# A nanobody interface with acetolactate synthase

The starting design is a 126-residue nanobody that sits against its target chiefly through CDR2 and CDR3. The target is acetolactate synthase from Rhodobacterales, possibly just one domain of it. All structures and binding outcomes here are computed, not measured.

Target: MAPAPALYATTAVDAIRTPSGLTVTFHDVVTDAPGLGLAYRFRFVAPDLDPAADYVTTEADLVWLCHAFALPRLAEIGPAPDRIMISLADRPVPFGETAPEAVQFFEAYALQGTECVWQGF

Starting nanobody: QVQLVESGGGLVQAGGSLRLSCAASGRTSSLRGMGWFRQAQGKEREFVATIFRAGGDTYYTNSVKGRFTISRDDATNTVYLQMNSLKPEDTAIYYCAAQSGRGSAKIFSDESYDYWGQGTQVTVSS

Predicted starting complex, target first:
Amino acid sequence: MAPAPALYATTAVDAIRTPSGLTVTFHDVVTDAPGLGLAYRFRFVAPDLDPAADYVTTEADLVWLCHAFALPRLAEIGPAPDRIMISLADRPVPFGETAPEAVQFFEAYALQGTECVWQGF
Amino acid sequence: QVQLVESGGGLVQAGGSLRLSCAASGRTSSLRGMGWFRQAQGKEREFVATIFRAGGDTYYTNSVKGRFTISRDDATNTVYLQMNSLKPEDTAIYYCAAQSGRGSAKIFSDESYDYWGQGTQVTVSS
């Protein structure tokens, strides 16, 4: 669903400072239910994200965003999801597009109690 | 440290199907994702499809959406590309590729893929 020109105009979009020191802003939430069940996809933009960013450091930022940003907001979206996806990109990317020139990271987490838990295949 | 071996290429008539396989061996537990690129004669190598370890999310270039399906068998560390409704413009060398997460963060660019197979030819005749 497509809110959100108002997102730029109506929110005092507070920059979020991640543990690695990266400044990110919340872009939107996309919900879908691919073959693995209901996914809530929290998408963030970080214009300063480096193409050479260290994966370990960036993954730590993603799990932190899951805990600090996504978990508190799940009830406003709908029923408990099967997966929480956190994505970080240096620019907005239309959902479903690859955008090969964009710097992007994302990970999937399961909700276990009050924690985001990384879930392999 | 990771080896990728493709199989399943060949000659097929337009409208037909092929299934490509890519077996990964070595230190595969560090891989973040695996996918397929293709290179037609005289053209640059282009992204086709990828499947990521976490979440099992799949992504496709627009020209193959709805016709190609990528999948993974964790028990055998093998990724498949089921190619249906093939067209002559799908003719190319198809490369299996894998990313460790240490490369470029442009995750759909070939710059982010650390490991590459030898390639397998797919030829679609009209």
């Amino acid at each position: 669903m497509a809110p959100a020109p108002a997102l730029y105009a109506t929110t005092a979009v507070d920059a979020i400072r991640t543990p690695s020191g990266l400044t990110v802003t919340f872009h939107d939430v996309v919900t879908d239910a691919p073959g693995l069940g209901l996914a809530y996809r929290f998408r963030f933009v970080a214009p300063d994200l480096d193409p050479a960013a260290d994966y370990v450091t960036t993954e730590a930022d993603l799990v932190w965003l899951c805990h600090a940003f996504a978990l508190p907001r799940l009830a406003e979206i709908g029923p408990a999801p099967d997966r929480i996806m956190i994505s970080l990109a240096d620019r907005p990317v239309p959902f479903g597009e690859t955008a090969p020139e964009a710097v992007q990271f994302f990970e999937a987490y399961a909700l276990q109690g009050t924690e985001c838990v990384w879930q392999g295949f | 440290q990771v080896q990728l071996v493709e199989s399943g290429g060949g000659l097929v008539q337009a409208g037909g199907s092929l299934r490509l396989s890519c077996a990964a061996s070595g230190r595969t537990s560090s891989l973040r994702g695996m996918g397929w690129f293709r290179q037609a004669q005289g053209k640059e190598r282009e992204f086709v499809a990828t499947i990521f370890r976490a979440g099992g999310d799949t992504y496709y270039t627009n020209s193959v959406k709805g016709r190609f399906t990528i999948s993974r068998d964790d028990a055998t560390n093998t990724v498949y590309l089921q190619m249906n409704s093939l067209k002559p413009e799908d003719t190319a060398i198809y490369y299996c590729a894998a990313q460790s997460g240490r490369g470029s963060a442009k995750i759909f660019s070939d710059e982010s893929y650390d490991y590459w197979g030898q390639g397998t030819q797919v030829t679609v005749s009209s």

Numbering runs sequentially along each chain and follows no antibody scheme. The binder's Phe52, Tyr59 and Ile107 gather around target Phe106, while the backbone of binder Ala105 hydrogen-bonds to target Pro51 and Gln104. Salt bridges join binder Arg32, Asp57 and Lys106 to target Glu107, Arg41 and Glu101, respectively. All substitutions are in the binder, and each design is made from the running best.

## CDR2 and the target face from Phe106 to Phe121

Consider F52L+Y59F. Relative to the starting design, predicted affinity is lowered. Both original rings lie against target Phe106, and binder Tyr59 also reaches target Thr98. The variant has no reliable modelled placement, so the cost could come from losing a ring, a hydroxyl or both.

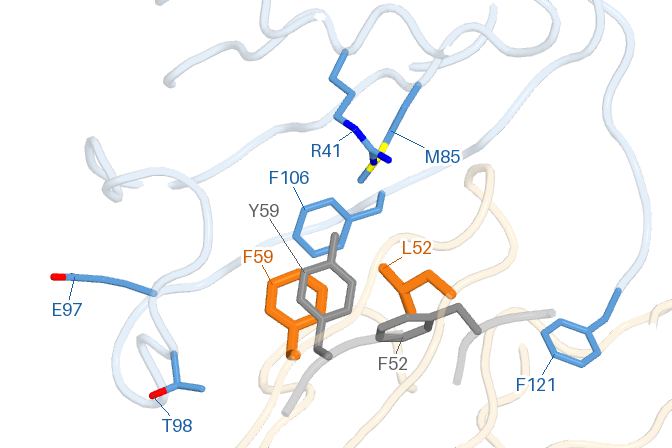
F52L+Y59F near target Thr98 and Phe106, with old side chains gray, new ones orange and target residues blue. Each close-up shows one of several predicted models, with close polar atoms joined by dashes; the discussion ignores those that don't recur across predictions.

Following G55K, predicted binding is greatly reduced. The glycine only grazes target Leu36, Arg83 and Ala108, and the lysine variant cannot be placed with confidence. A positive charge beside the target's arginine is a plausible cause.

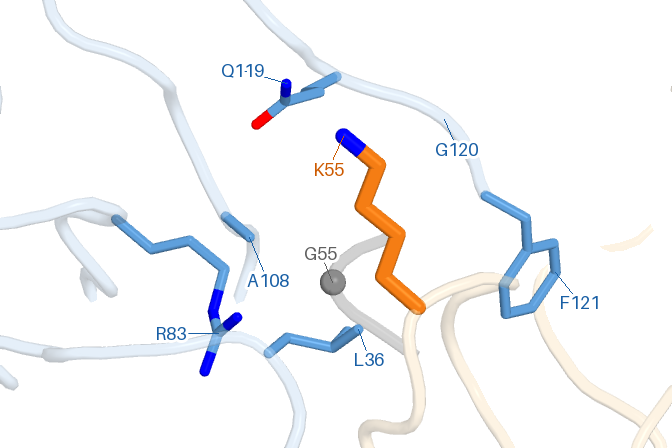
G55K laid onto the earlier design's pose, near target Leu36, Arg83 and Ala108.

R53H+F108E: predicted binding deteriorates versus the running best. Binder Arg53 rests against target Trp118 and Phe121, and binder Phe108 against target Thr98 and Pro100. The new pose is uncertain. A carboxylate may be a poor replacement for the phenyl ring, but its effect cannot be separated from the histidine's.

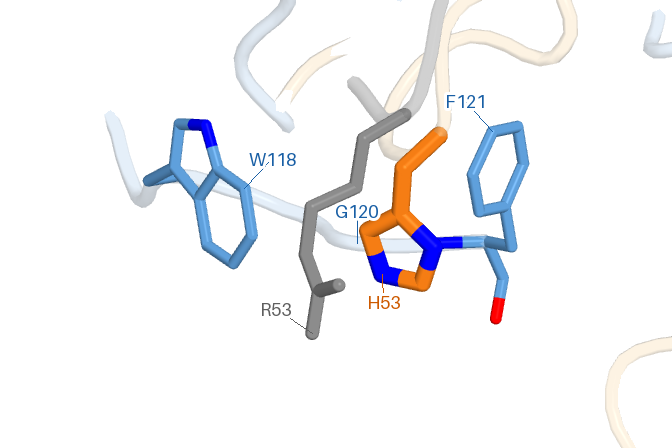
R53H laid onto the earlier design's pose, near target Trp118 and Phe121.

Probably, G56Y leaves the binder holding the target far more tightly. Where glycine merely brushes target Leu36, tyrosine meets target Phe121, and the backbone of binder Gly55 gains a hydrogen bond to target Arg83. The ring seems to cover nonpolar surface that glycine leaves unused. This design becomes the running best.

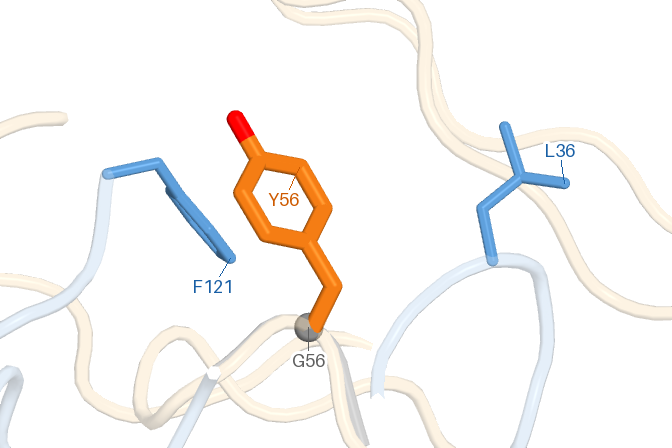
G56Y with target Leu36 and Phe121.

## CDR3 beside the target's Gln104 strand

The binder with R53A+A105G is predicted to bind more avidly than the running best. At position 53, alanine gives up arginine's contact with target Trp118 and its hydrogen bond to the backbone of target Phe121, settling against target Gly120 and Phe121. Binder Gly105 loses alanine's side-chain contacts with target Pro51 and Phe105 but keeps the backbone bonds to target Pro51 and Gln104.

Elsewhere, binder Arg32 regains its salt bridge to target Glu107 and binder Tyr59 picks up target Gly96 and Thr98, although the bond to target Arg83 is among the losses. Smaller side chains may let the loops seat better. Neither substitution can take sole credit, and both are carried forward.

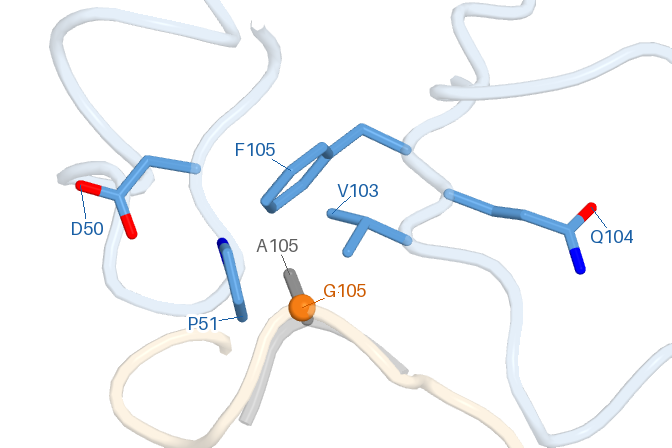
A105G with target Pro51, Gln104 and Phe105.

Consider G105S. Relative to the running best, predicted affinity is sharply lowered. Serine touches target Phe105 and hydrogen-bonds to the backbone of target Pro51, but glycine's backbone-to-backbone pairing is gone. Binder Ala54 and Tyr56 also lose contacts, while binder Leu31 and Met34 gain them at target Phe121. Even a small side chain here appears able to shift the whole interface.

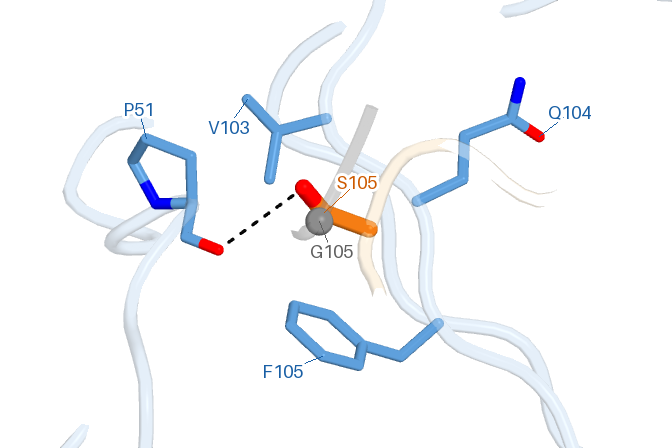
G105S with target Pro51, Gln104 and Phe105.

Following G105I+K106E, modelled binding is greatly reduced. Isoleucine contacts target Tyr55, Thr58 and Phe105, but the backbone bonds disappear. Glutamate loses lysine's salt bridge to target Glu101 and finds no lasting partner. Crowding and charge repulsion may both contribute.

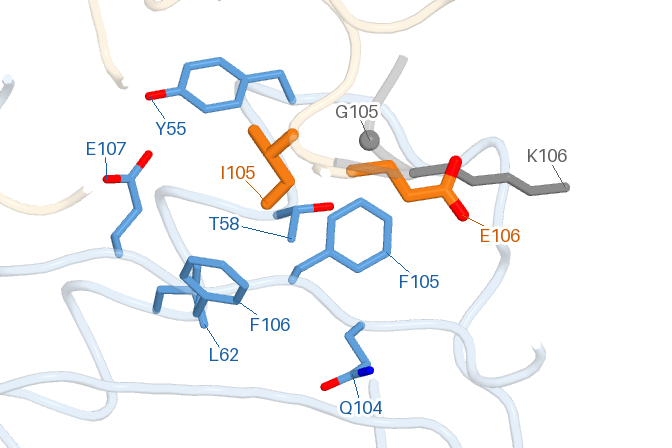
G105I+K106E near target Tyr55, Thr58 and Phe105, with the old binder laid onto the new pose.

F52Y+K106R: predicted binding deteriorates versus the running best. Tyrosine keeps the contact with target Phe106. Arginine reaches target Pro51 and Val103, but trades the salt bridge to target Glu101 for a hydrogen bond to its backbone. Binder Tyr59 also leaves target Gly96 and Thr98. Conservative substitutions can evidently disturb the fit, though which one matters here is unresolved.

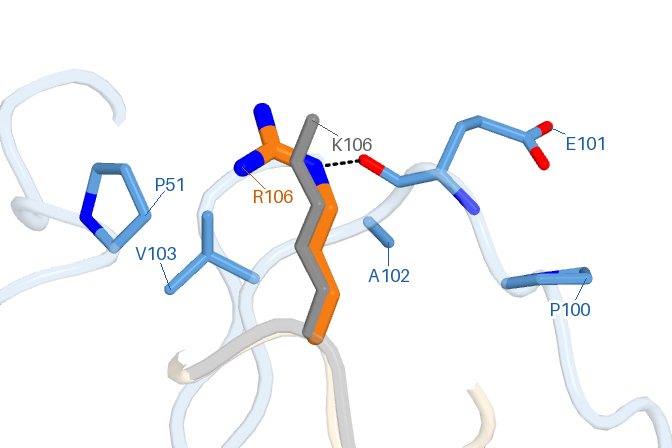
K106R with target Pro51, Glu101 and Val103.

Probably, F52V+G105Y leaves the binder holding the target far less tightly. It removes a ring from beside target Phe106 and adds one where the binder's backbone pairs with target Pro51 and Gln104. No dependable pose emerges, so a gap at the first site and crowding at the second are only possible explanations.

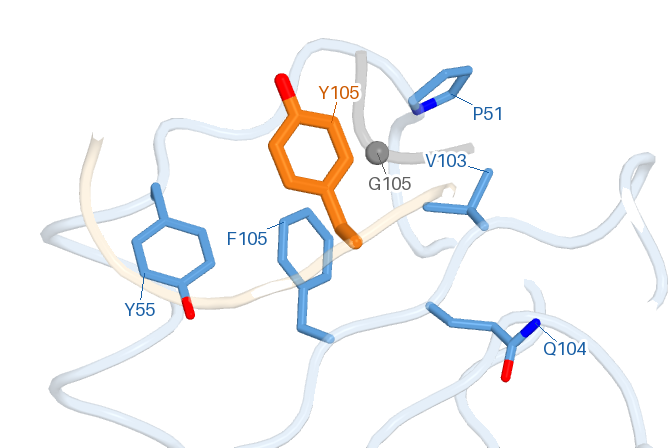
G105Y laid onto the earlier design's pose, near target Pro51, Gln104 and Phe105.

## The patch around target Arg83, and the loop near Asp54

The binder with G55F is expected to bind about as avidly as the running best. Phenylalanine replaces glycine's glancing contacts with fuller ones to target Pro34, Ala39, Arg83 and Ala108. There seems to be room for a large side chain, but the contacts do not explain why filling it brings no gain. The substitution is not kept.

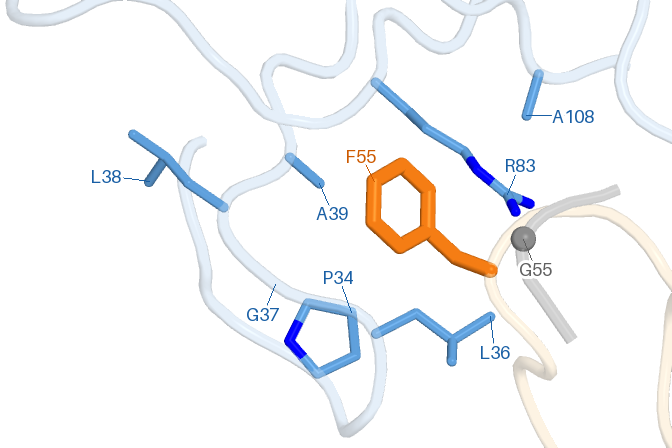
G55F with target Pro34, Ala39, Arg83 and Ala108.

Consider L31M+G55L. Relative to the running best, predicted affinity is raised. Methionine keeps the contact that binder Leu31 makes with target Phe121. The new leucine at position 55 nestles among target Ala39, Arg41, Arg83, Met85 and Ala108, reaching Arg41 and Met85 as phenylalanine does not. Its branched shape may suit a patch formed by nonpolar residues and arginine stems, although methionine could share the credit. Both substitutions are carried forward.

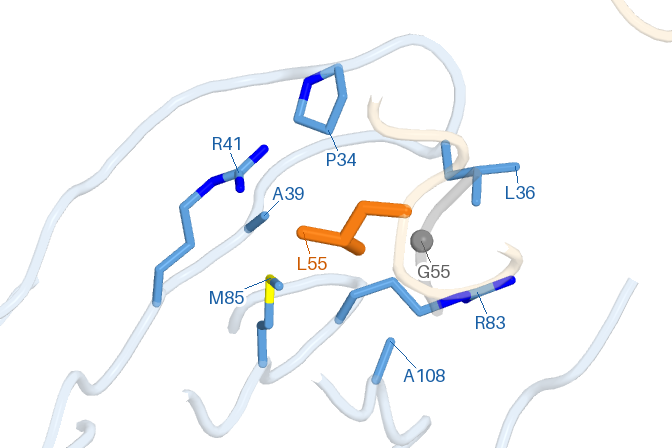
G55L with target Ala39, Arg41, Arg83, Met85 and Ala108.

Following R102K, predicted binding is essentially unaltered. The CDR3 arginine only skims target Asp54 and Val56, and lysine makes no persistent contact, which suggests a peripheral position. The running best keeps its arginine.

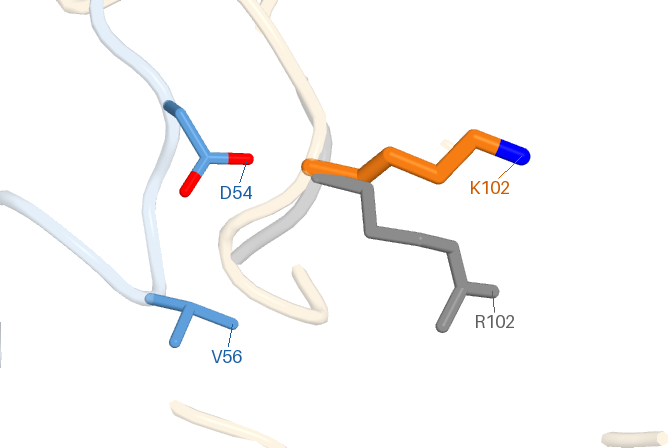
R102K with target Asp54 and Val56.

## Between target Leu36 and Phe121

G33P+Y56F: predicted binding deteriorates sharply versus the running best. Binder Gly33 lies just within reach of target Phe121, and binder Tyr56 now spans target Leu36 and Phe121. The variant's placement is uncertain. Proline may distort CDR1, so this result does not establish that the tyrosine hydroxyl is needed.

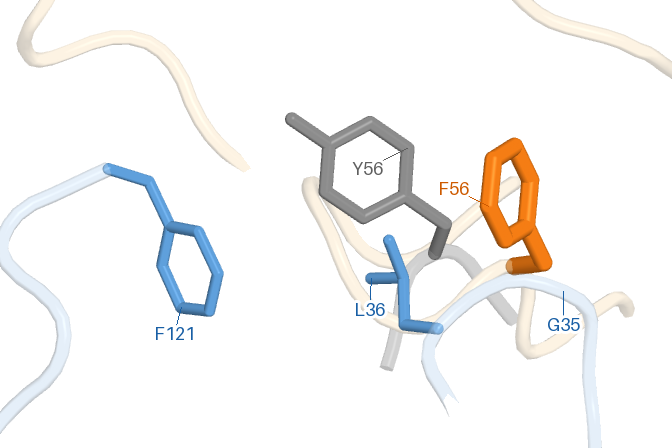
Y56F with target Leu36 and Phe121.

Probably, L55G+Y56G leaves the binder holding the target far less tightly. Restoring both glycines reduces leucine's fit around target Met85 to faint contacts and removes tyrosine's contact with target Phe121. This supports the inference that these side chains together supply useful packing.

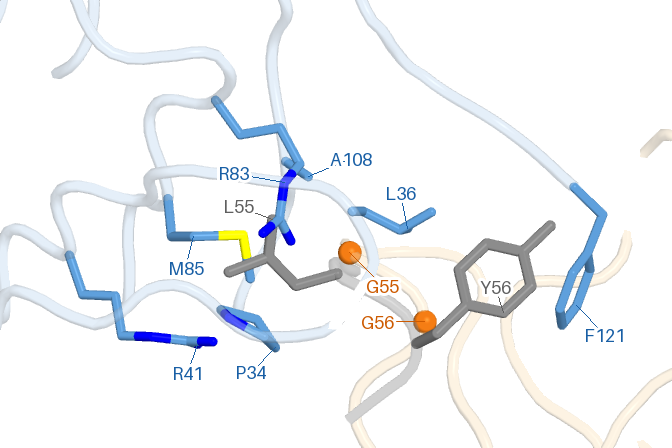
L55G+Y56G with target Leu36, Arg83, Met85 and Phe121.

## The flanks near target Gln104 and Arg41

The binder with G105S, now on the background containing Met31 and Leu55, is predicted to bind less avidly than the running best. Here glycine's backbone pairs with target Ala53 and Gln104. Serine keeps the Gln104 bond and touches target Phe105, but loses the Ala53 bond, and binder Arg32 loses a salt bridge to target Glu59. New contacts with target Thr98 apparently do not compensate.

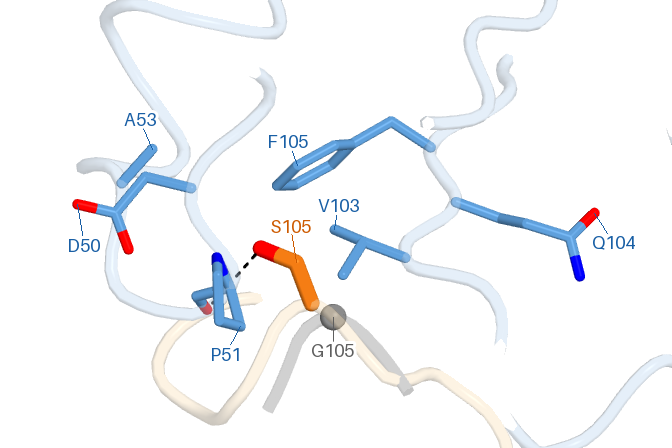
G105S with target Ala53, Gln104 and Phe105.

Consider Y56D+D57L. Relative to the running best, predicted affinity is sharply lowered. Aspartate contacts target Pro34 and Leu36, hydrogen-bonding to the latter's backbone, but gives up target Phe121. Leucine cannot keep binder Asp57's salt bridge to target Arg41, and the bridges to target Glu59 and Glu101 also vanish. Moving the acid along by one position seems to mismatch both sites.

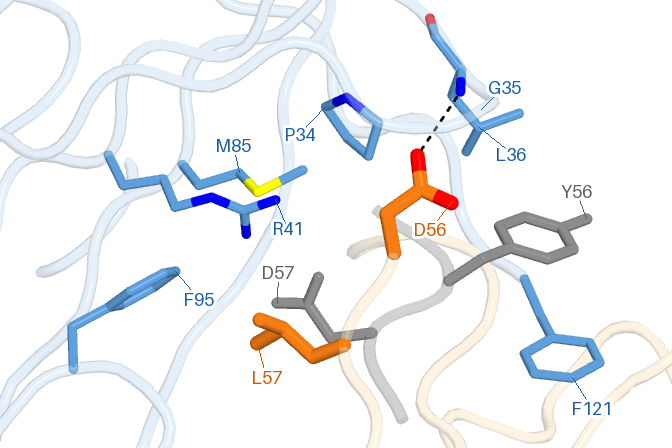
Y56D+D57L with target Pro34, Leu36, Arg41 and Phe121.

## The whole interface

The best design overall carries L31M+R53A+G55L+G56Y+A105G. It is predicted to bind far better than the starting design, with a confidently modelled interface.

Final nanobody: QVQLVESGGGLVQAGGSLRLSCAASGRTSSMRGMGWFRQAQGKEREFVATIFAALYDTYYTNSVKGRFTISRDDATNTVYLQMNSLKPEDTAIYYCAAQSGRGSGKIFSDESYDYWGQGTQVTVSS

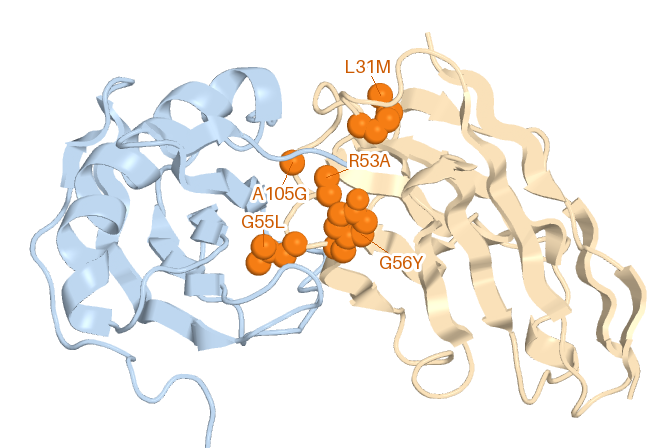
The final complex, with the target pale blue, the binder pale orange and side chains that differ from the start shown as orange spheres.

The predictions favor a CDR2 that covers the target's nonpolar surface. Tyrosine at binder position 56, between target Leu36 and Phe121, has the clearest support. Leucine at 55 fits the patch around target Met85, where phenylalanine is neutral and lysine strongly disfavored. Binder Ala53 and Met31 also border target Phe121, though neither substitution is tested alone.

In CDR3, the predictions favor a minimal residue at binder position 105, preferably glycine, with its backbone paired to target Gln104. Serine is disfavored on both backgrounds, as are the designs carrying isoleucine or tyrosine there. Position 102 accepts either arginine or lysine.

The favored design also retains binder Phe52, Tyr59 and Ile107 around target Phe106, and binder Phe108 against target Thr98. Its charges complement the target's: binder Arg32 meets Glu59 and Glu107, binder Asp57 meets Arg41, and binder Lys106 meets Glu101. On the evidence of paired substitutions, the predictions argue against altering those rings, removing the charge at 57, reversing it at 106 or putting proline at 33.